Scientist: The target is a phage tail assembly protein from Paenibacillaceae, possibly just one domain of it: MENYTLLRPIDFEGERVTEISYDLESLNGGDMLAIERQFLNTSNGNQYIMVKETTKEFQVYVLAKAAGKPVEFFFALKAQDFSQLTMRVNNFFIEAELATMAQAEQQS
The binder is a 73-residue minibinder, which starts as: SDEEEFEEIVEEISEKVKELAEKVKSEEIGELIAKLFDVFAENVREDGLSPEDARDMLEQFFEFLEKAVEKFN

The two are predicted to dock like this:
């Protein structure tokens, strides 16, 4: 469970929100498939994106699932907080990719 | 302009990324690191941050890449 304190708190659905709790490590294969379907269904152009994990829209869907919040919440964030949170998702996938590549290097 | 200032920041940090990529034993990982920075920089440009905030984001990402390379190299 990770916690992020907003640099610029917002009012969302009548509540002042000053921080977000999310858990990227809790996402399972079913979650990832649901996220991918949402990403592909809501954007026709996204069907052809080869590196979806670096796309901000995909990263927002991941955040929404990990935080248990609607996607609209993340689009309402101010730019700095939006950039910070999407970077955390970006970095999560990069570490996974580097770990995979490092294992492949050891086996070859 | 802000665009010019952003490009100078990207170029400055891109040089650091190139140096980091040269230290990595795996050429494939080094190439990935350089590509990931280019993609991230473009994403930061799209966020419309001030040059100061953009620099902060790019420096944070560089520090992340540095630590990740150390962990997996």
């Amino acid at each position: 469970m990770e916690n992020y304190t907003l640099l610029r708190p917002i009012d969302f659905e009548g509540e002042r929100v000053t921080e977000i709790s999310y858990d990227l490590e809790s996402l399972n294969g079913g979650d990832m498939l649901a996220i991918e379907r949402q990403f592909l269904n809501t954007s026709n152009g996204n069907q052809y994106i080869m590196v979806k994990e670096t796309t901000k829209e995909f990263q927002v869907y991941v955040l929404a699932k990990a935080a248990g919040k609607p996607v609209e919440f993340f689009f309402a964030l101010k730019a700095q907080d939006f950039s910070q949170l999407t970077m955390r998702v970006n970095n999560f996938f990069i570490e996974a990719e580097l770990a995979t590549m490092a294992q492949a290097e050891q086996q070859s | 302009s802000d665009e010019e200032e952003f490009e100078e920041i990207v170029e400055e940090i891109s040089e650091k990324v190139k140096e980091l990529a040269e230290k990595v034993k795996s050429e494939e990982i080094g190439e990935l690191i350089a590509k990931l920075f280019d993609v991230f920089a473009e994403n930061v440009r799209e966020d419309g941050l001030s040059p100061e905030d953009a620099r902060d984001m790019l420096e944070q990402f560089f520090e992340f890449l540095e630590k990740a390379v150390e962990k997996f190299n």
What does the target offer at this site?

Colleague: Mostly helix surface. Target residues M87, I94, L98 and M101 are greasy, Q80, S83, Q84, N90 and N91 are polar, E95, E97 and E105 are acidic, and K56 is basic. The binder covers them with its second and third helices and nearby loops. Everything said here about structure and binding is a structure model's plausible estimate; none of it has been measured.

Scientist: Trial 1 is a single substitution on helix 2, N43->Y. How does it fare?

Colleague: Predicted binding is reduced, so the starting design stays the reference. N43's side chain hydrogen-bonds to the backbone of the target's T54, and its own backbone bonds to K56. Y43 loses both and only grazes those residues. Probably the bulky ring cannot stand in for a small amide here.

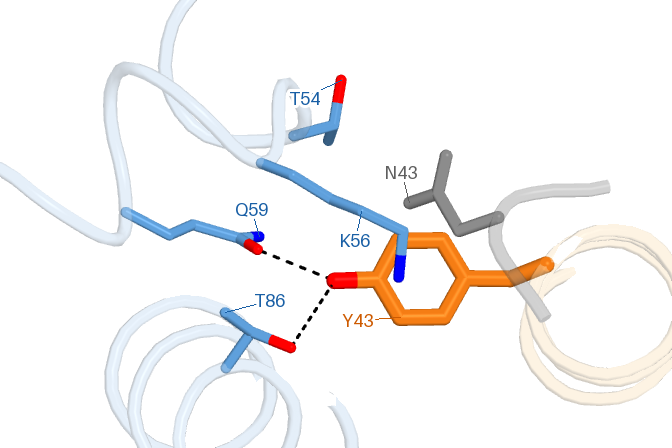
Close-up of N43->Y, old side chain gray and new one orange, with target residues T54, K56, Q59 and T86 in blue. The close-ups each come from a single predicted structure, whose polar contacts are dashed; the text goes by what most predictions agree on, which may be fewer bonds.

Scientist: Trial 2 moves to helix 3, with A68->Q. Does a longer side chain matter there?

Colleague: Predicted binding is about unchanged, and the reference stays. A68 makes only slight contact with the target's L98, while Q68 rests against both E95 and L98. The extra contact seems to be worth little, perhaps because it adds no charge pairing.

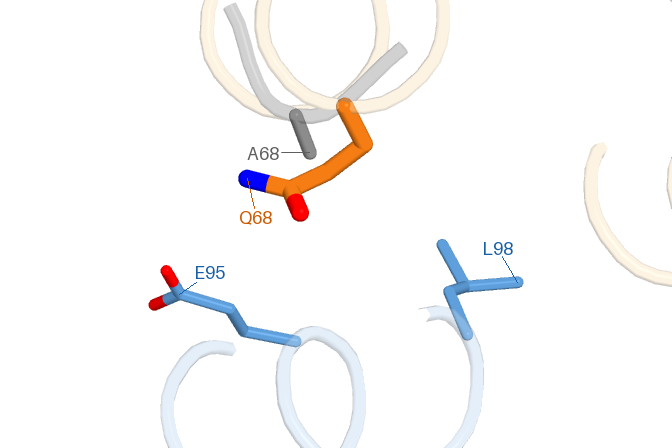
Close-up of A68->Q with target residues E95 and L98.

Scientist: Trial 3 combines L32->N and N43->P on helix 2 with F64->Q on helix 3. What happens?

Colleague: Predicted binding is greatly reduced, and the reference is kept. L32 touches the target's M101, N43 holds T54 and K56, and F64 lies against N91, I94 and E95. The model cannot place the variant reliably, so there are no new contacts to read. Losing F64's greasy ring may contribute, but the three effects cannot be separated.

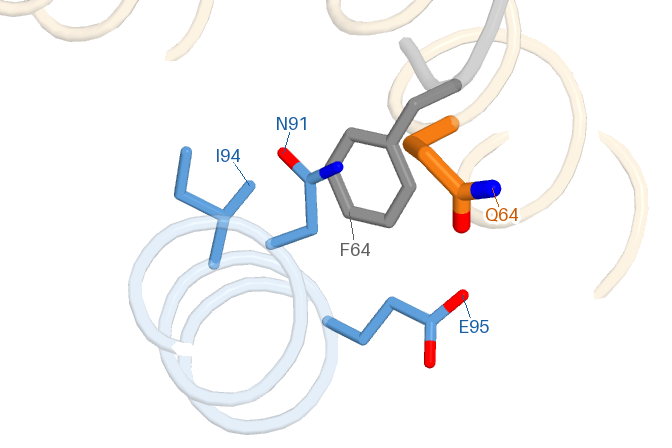
Close-up of F64->Q with target residues N91, I94 and E95.

Scientist: Trial 4 has I29->L on helix 2, plus F61->Y and F64->R on helix 3. Does this group do any differently?

Colleague: Predicted binding is again greatly reduced, with no change of reference. I29 sits on the target's L98 and M101, F61 on N91 and I94, and F64 on N91, I94 and E95. The model finds no dependable placement for the variant. A charged arginine probably suits the greasy I94 poorly, though the blame cannot be assigned among the three.

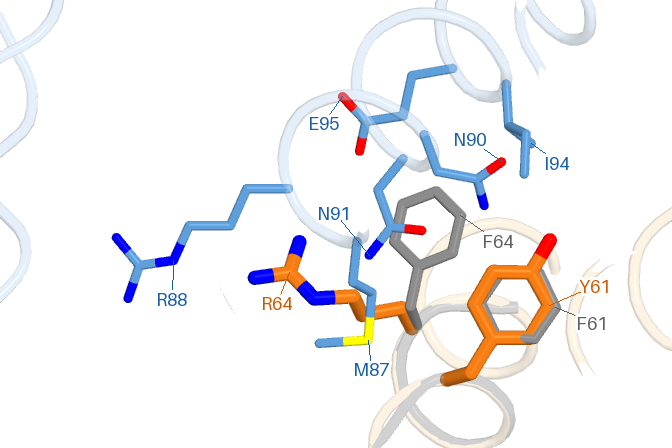
Close-up of F64->R and F61->Y, the variant laid onto the earlier design's pose, with target residues M87, R88, N90, N91, I94 and E95.

Scientist: Trial 5 changes position 64 alone, F64->L. Is a smaller greasy residue enough?

Colleague: No, predicted binding is greatly reduced, and the reference stands. With nothing else altered, the loss belongs to this substitution. The model no longer places the binder reliably against N91, I94 and E95. Leucine is still greasy, so the likely shortfall is the size and flat face of the aromatic ring.

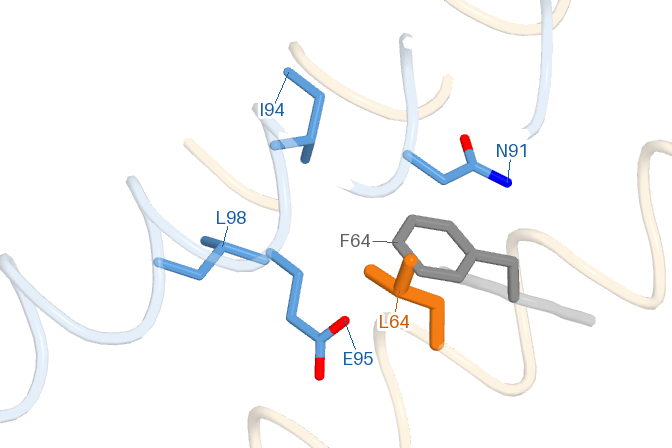
Close-up of F64->L with target residues N91, I94, E95 and L98.

Scientist: Trial 6 brings together E28->A and L32->R on helix 2 and D53->Y on helix 3. What is the result?

Colleague: Predicted binding is improved, and this variant becomes the reference. R32 keeps L32's contact with the target's M101 and adds a salt bridge to E97. A28 gives up most of E28's contact with M101, and Y53 still touches Q80 but without D53's hydrogen bond. The new charge pair is a plausible source of the gain, but the trial doesn't isolate it.

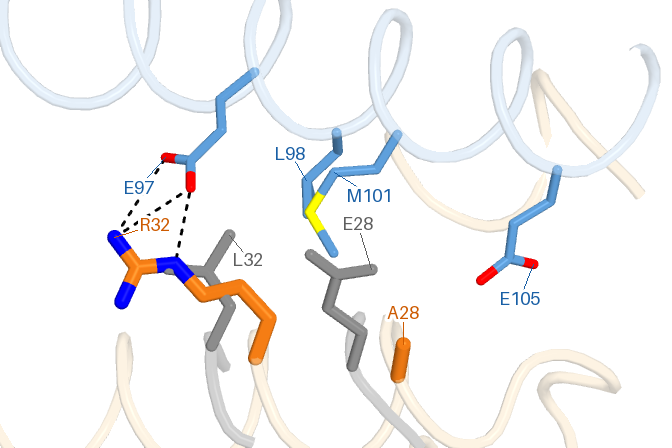
Close-up of L32->R and E28->A with target residues E97, L98, M101 and E105.

Scientist: Trial 7 puts another arginine on helix 2, L36->R. Is there room for a second one?

Colleague: Predicted binding is improved, and R36 joins the reference. This time one substitution accounts for it. L36 rests on the target's I94; R36 keeps that contact and forms a salt bridge with E97. Opposite charges attracting, with the greasy contact retained, probably explains the gain.

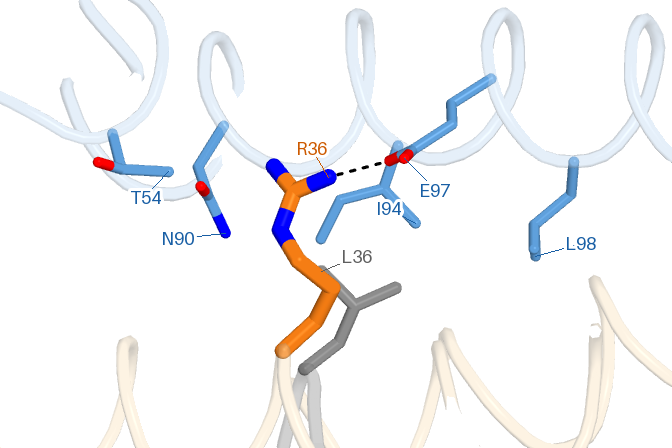
Close-up of L36->R with target residues T54, N90, I94, E97 and L98.

Scientist: Trial 8 takes I29->V and D47->L on helix 2 with L49->D in the loop that follows. How does that score?

Colleague: Predicted binding is greatly reduced, so the reference is unchanged. D47's salt bridge to the target's K56 and hydrogen bond to S83 give way to plain contact. D49 loses L49's hold on A79 and Q80, and V29 keeps M101 but not A102. An uncharged leucine cannot pair with K56, which may be part of the cost, but the three changes are confounded.

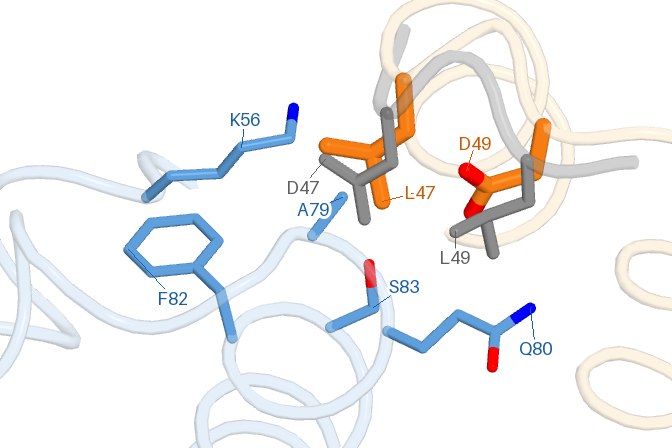
Close-up of D47->L and L49->D with target residues K56, A79, Q80, F82 and S83.

Scientist: Trial 9 is N43->D, Y53->T and F64->Y. Do these closer relatives hold on?

Colleague: Predicted binding is greatly reduced, and the reference remains. D43 loses every steady contact with the target, including those to T54 and K56. T53 still bonds to Q80 but drops Q84, and Y64 keeps N91 while losing I94 and E95. The added polarity of Y64 may sit badly beside I94, though no single change can be held responsible.

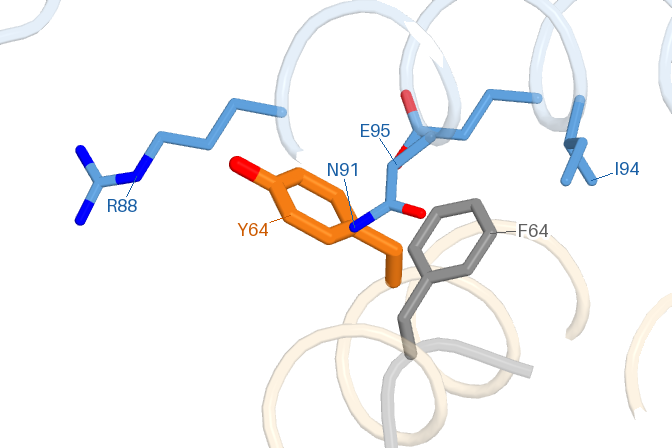
Close-up of F64->Y with target residues R88, N91, I94 and E95.

Scientist: Trial 10 stays on helix 3 with F64->L, A68->Y and F72->Q. Can a new ring at 68 compensate?

Colleague: It does not; predicted binding is greatly reduced, and the reference holds. Y68 gains contact with the target's L98 and a hydrogen bond to its backbone. But L64 loses I94, and Q72 gives up E95, L98 and A99, keeping only a slight touch on A102. Replacing two aromatic rings with smaller or more polar groups probably costs more than Y68 returns.

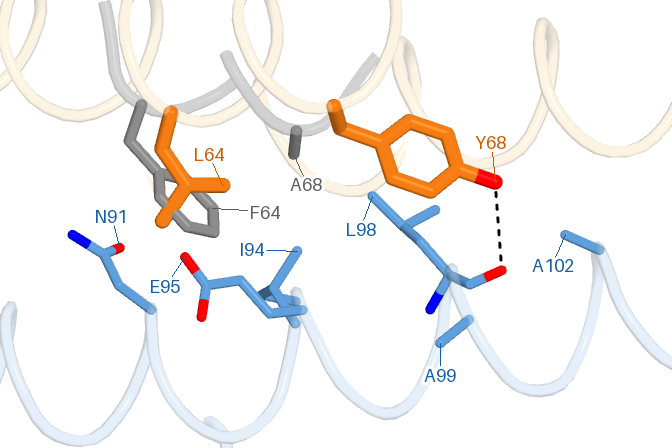
Close-up of F64->L and A68->Y with target residues N91, I94, E95, L98, A99 and A102.

Scientist: Trial 11 has F40->V on helix 2, with Y53->H and K71->R on helix 3. What changes?

Colleague: Predicted binding is about unchanged, and the reference stays. V40 still touches the target's M87, H53 keeps Q80 but not Q84, and R71 preserves the salt bridge to E95. K71->R keeps the positive charge, which fits the flat result, although opposing effects within the group could also cancel.

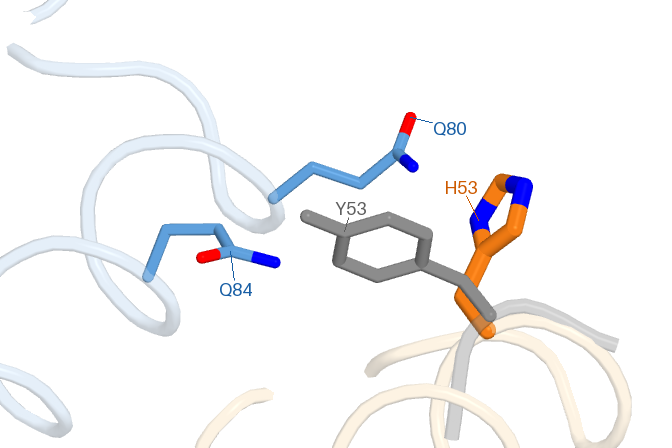
Close-up of Y53->H with target residues Q80 and Q84.

Scientist: Trial 12 enlarges two side chains and adds a hydroxyl: F40->W, M57->F and F64->Y. Does the site accept them?

Colleague: Predicted binding is greatly reduced, with the reference retained. F40 and M57 both lie on the target's M87, with M57 also reaching S83 and Q84, and F64 covers N91, I94 and E95. The variant gets no trustworthy placement. Extra bulk around M87 may not fit, but the group hides which substitution matters.

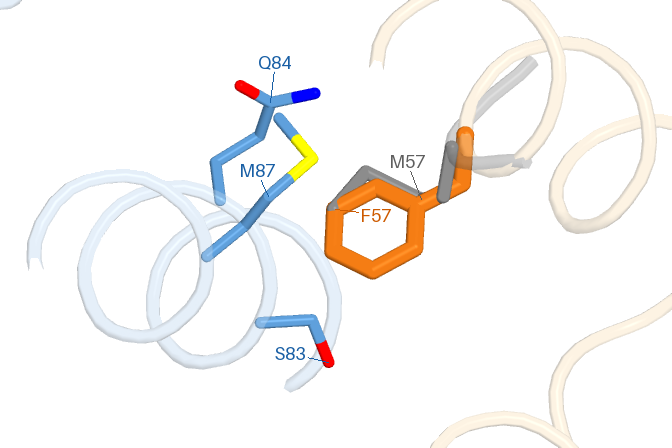
Close-up of M57->F with target residues S83, Q84 and M87.

Scientist: Trial 13 joins E8->R on helix 1 to Y53->F and F72->Y on helix 3. Where does it land?

Colleague: Predicted binding is about unchanged, so the reference is not replaced. Position 8 has no steady contact with the target before or after. F53 loses Y53's hydrogen bonds but touches L7, Q80 and Q84. Y72 keeps most of F72's contacts and adds a hydrogen bond to E95. All the rings remain, which may be why little moves.

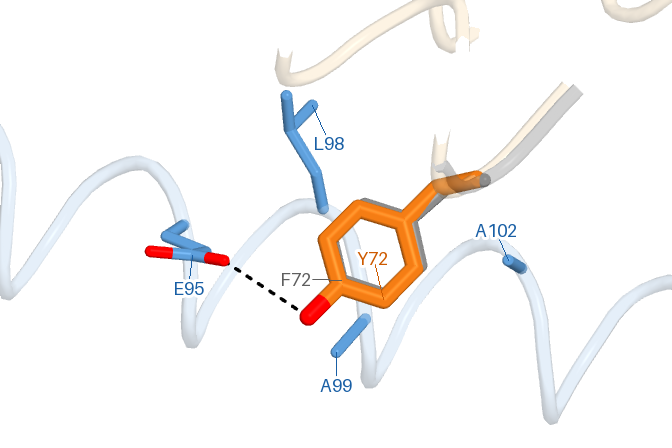
Close-up of F72->Y with target residues E95, L98, A99 and A102.

Scientist: Trial 14 is a lone substitution on helix 2, A28->S. Does a small polar group register?

Colleague: Hardly, since predicted binding is about unchanged, and the reference stays. Both A28 and S28 lie at the fringe, with only slight contact to the target's M101 and E105. Two side chains this similar in size would be expected to behave alike there.

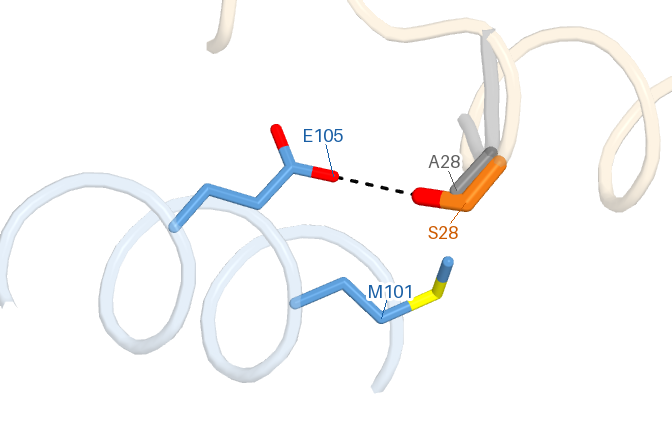
Close-up of A28->S with target residues M101 and E105.

Scientist: Trial 15 combines F40->D and E46->D on helix 2 with Y53->W on helix 3. What is the outcome?

Colleague: Predicted binding is reduced, and the reference is kept. D40 swaps F40's contact with the target's M87 for a hydrogen bond to N90. D46 loses its slight touch on K56, and W53 keeps Q80 without Y53's hydrogen bonds. A charge beside greasy M87 is a likely weakness, but not a proven one in this mixture.

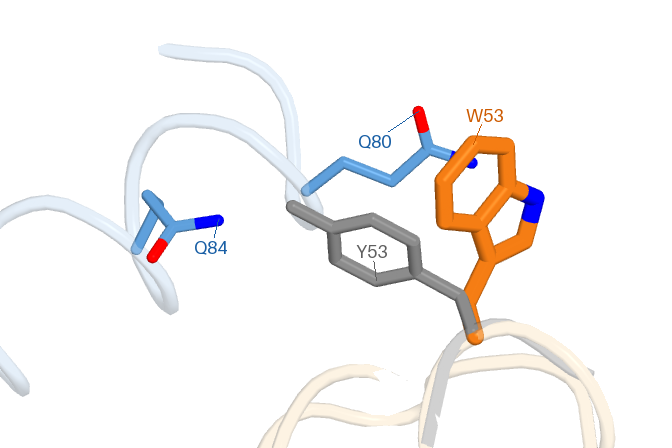
Close-up of Y53->W with target residues Q80 and Q84.

Scientist: Trial 16 tests M57->L by itself on helix 3. Is one greasy residue as good as the other?

Colleague: Apparently so: predicted binding is about unchanged, and the reference stays as it is. L57 touches the same target residues as M57, namely S83, Q84 and M87. Similar size and greasiness probably make the two interchangeable.

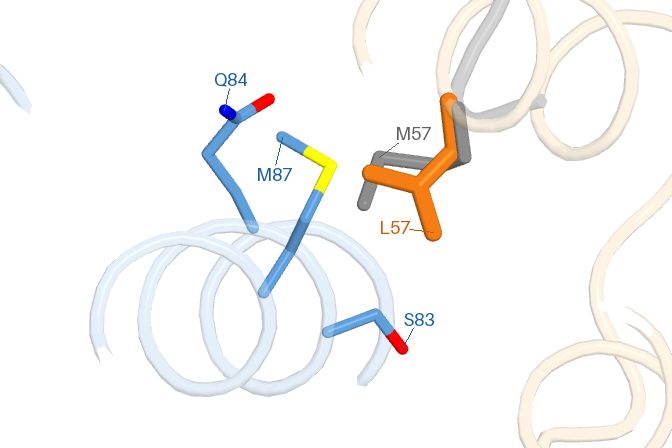
Close-up of M57->L with target residues S83, Q84 and M87.

Scientist: Trial 17 works along helix 2 with R32->Q, I33->M and F40->L. How does it compare?

Colleague: Predicted binding is reduced, leaving the reference in place. Q32 still hydrogen-bonds to the target's E97, but the salt bridge is gone. M33 keeps L98 and L40 keeps M87. Losing the positive charge opposite E97 is the clearest change, though the other two may contribute.

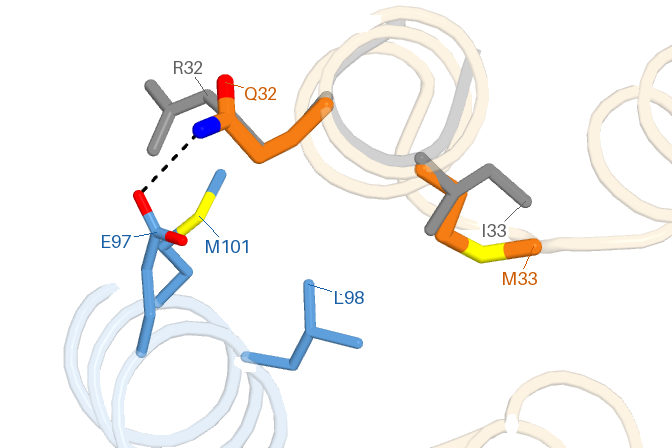
Close-up of R32->Q and I33->M with target residues E97, L98 and M101.

Scientist: Trial 18 groups D56->E, M57->L and F72->Y, all on helix 3. What does the model say?

Colleague: Predicted binding is improved, and this variant becomes the reference. E56, like D56, has no steady contact with the target, and L57 repeats M57's contacts. Y72 adds a hydrogen bond to E95 while keeping L98 and A99. That bond may help, but the contacts don't fully explain the gain: M57->L alone changes little, and F72->Y sits in the flat group of trial 13.

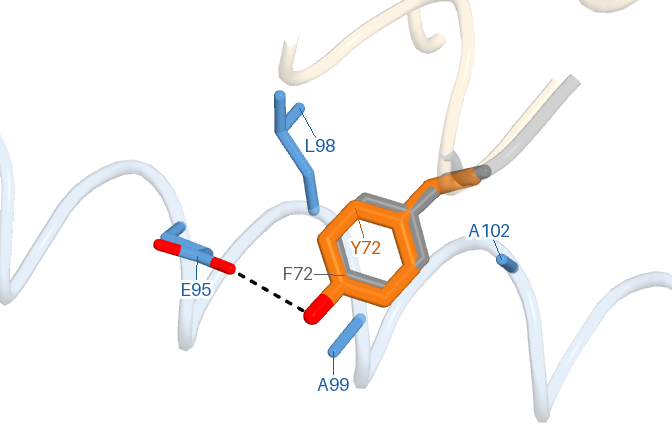
Close-up of F72->Y with target residues E95, L98, A99 and A102.

Scientist: Trial 19 pairs E11->K on helix 1 and V24->S in a loop with F61->Q on helix 3. Does it move the reference?

Colleague: No, predicted binding is about unchanged. Positions 11 and 24 have no steady contact with the target in either version. Q61 trades F61's contact with N91 and I94 for a hydrogen bond to N91. The polar exchange may offset the lost greasy contact, though the grouping leaves that open.

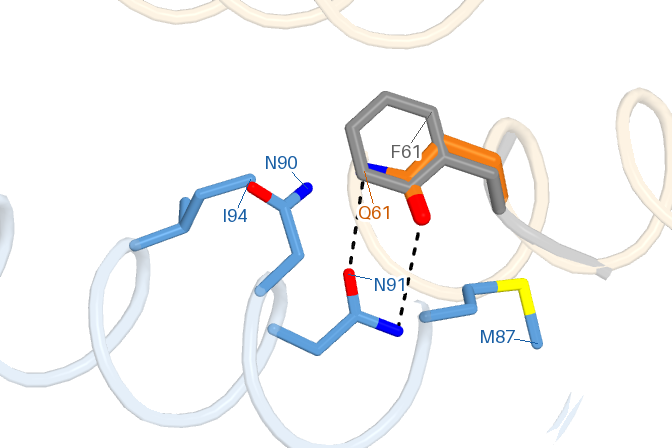
Close-up of F61->Q with target residues M87, N90, N91 and I94.

Scientist: So which design is the best overall, and what separates it from the start?

Colleague: The variant from trial 18, whose predicted binding is greatly improved over the start. It carries E28->A, L32->R, L36->R, D53->Y, D56->E, M57->L and F72->Y: SDEEEFEEIVEEISEKVKELAEKVKSEAIGERIAKRFDVFAENVREDGLSPEYARELLEQFFEFLEKAVEKYN

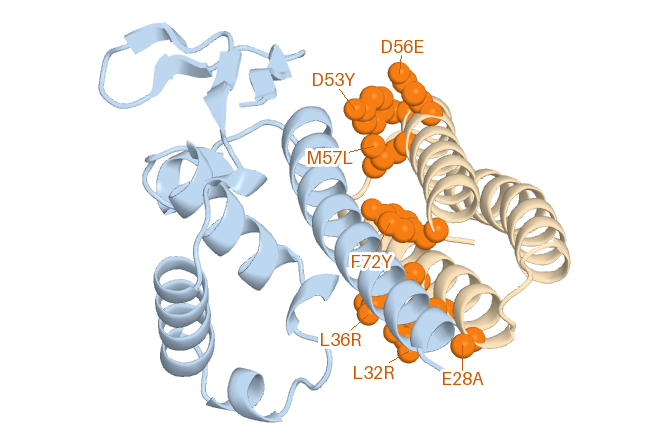
The whole final complex, target pale blue and binder pale orange, with the side chains that differ from the start as orange spheres.

Scientist: What does this target want from a binder?

Colleague: The predictions most clearly favor phenylalanine at 64, against the target's N91, I94 and E95. Leucine alone costs a great deal there, and the groups containing glutamine, arginine or tyrosine do equally badly. They also favor asparagine at 43, beside T54 and K56: tyrosine alone is worse, and proline and aspartate appear only in failing groups.

Arginine is favored at 36, where it pairs with E97 and still covers I94. The case for arginine at 32 is similar but rests on grouped substitutions. An acid at 47 facing K56 and a greasy residue at 49 look worth keeping, on the evidence of one mixed trial.

Scientist: And where is there freedom?

Colleague: Position 57 takes methionine or leucine, 28 takes alanine or serine, and 68 takes alanine or glutamine, each with little predicted change. Position 53 seems fairly tolerant, and 72 looks best kept aromatic, but both are judged only from groups. At 40, a greasy side chain of moderate size seems safer than a charge or a tryptophan, again without isolated proof.

What the predictions advise against is trimming or polarizing the ring at 64, giving up the bonds at 43, or removing positive charge near E97.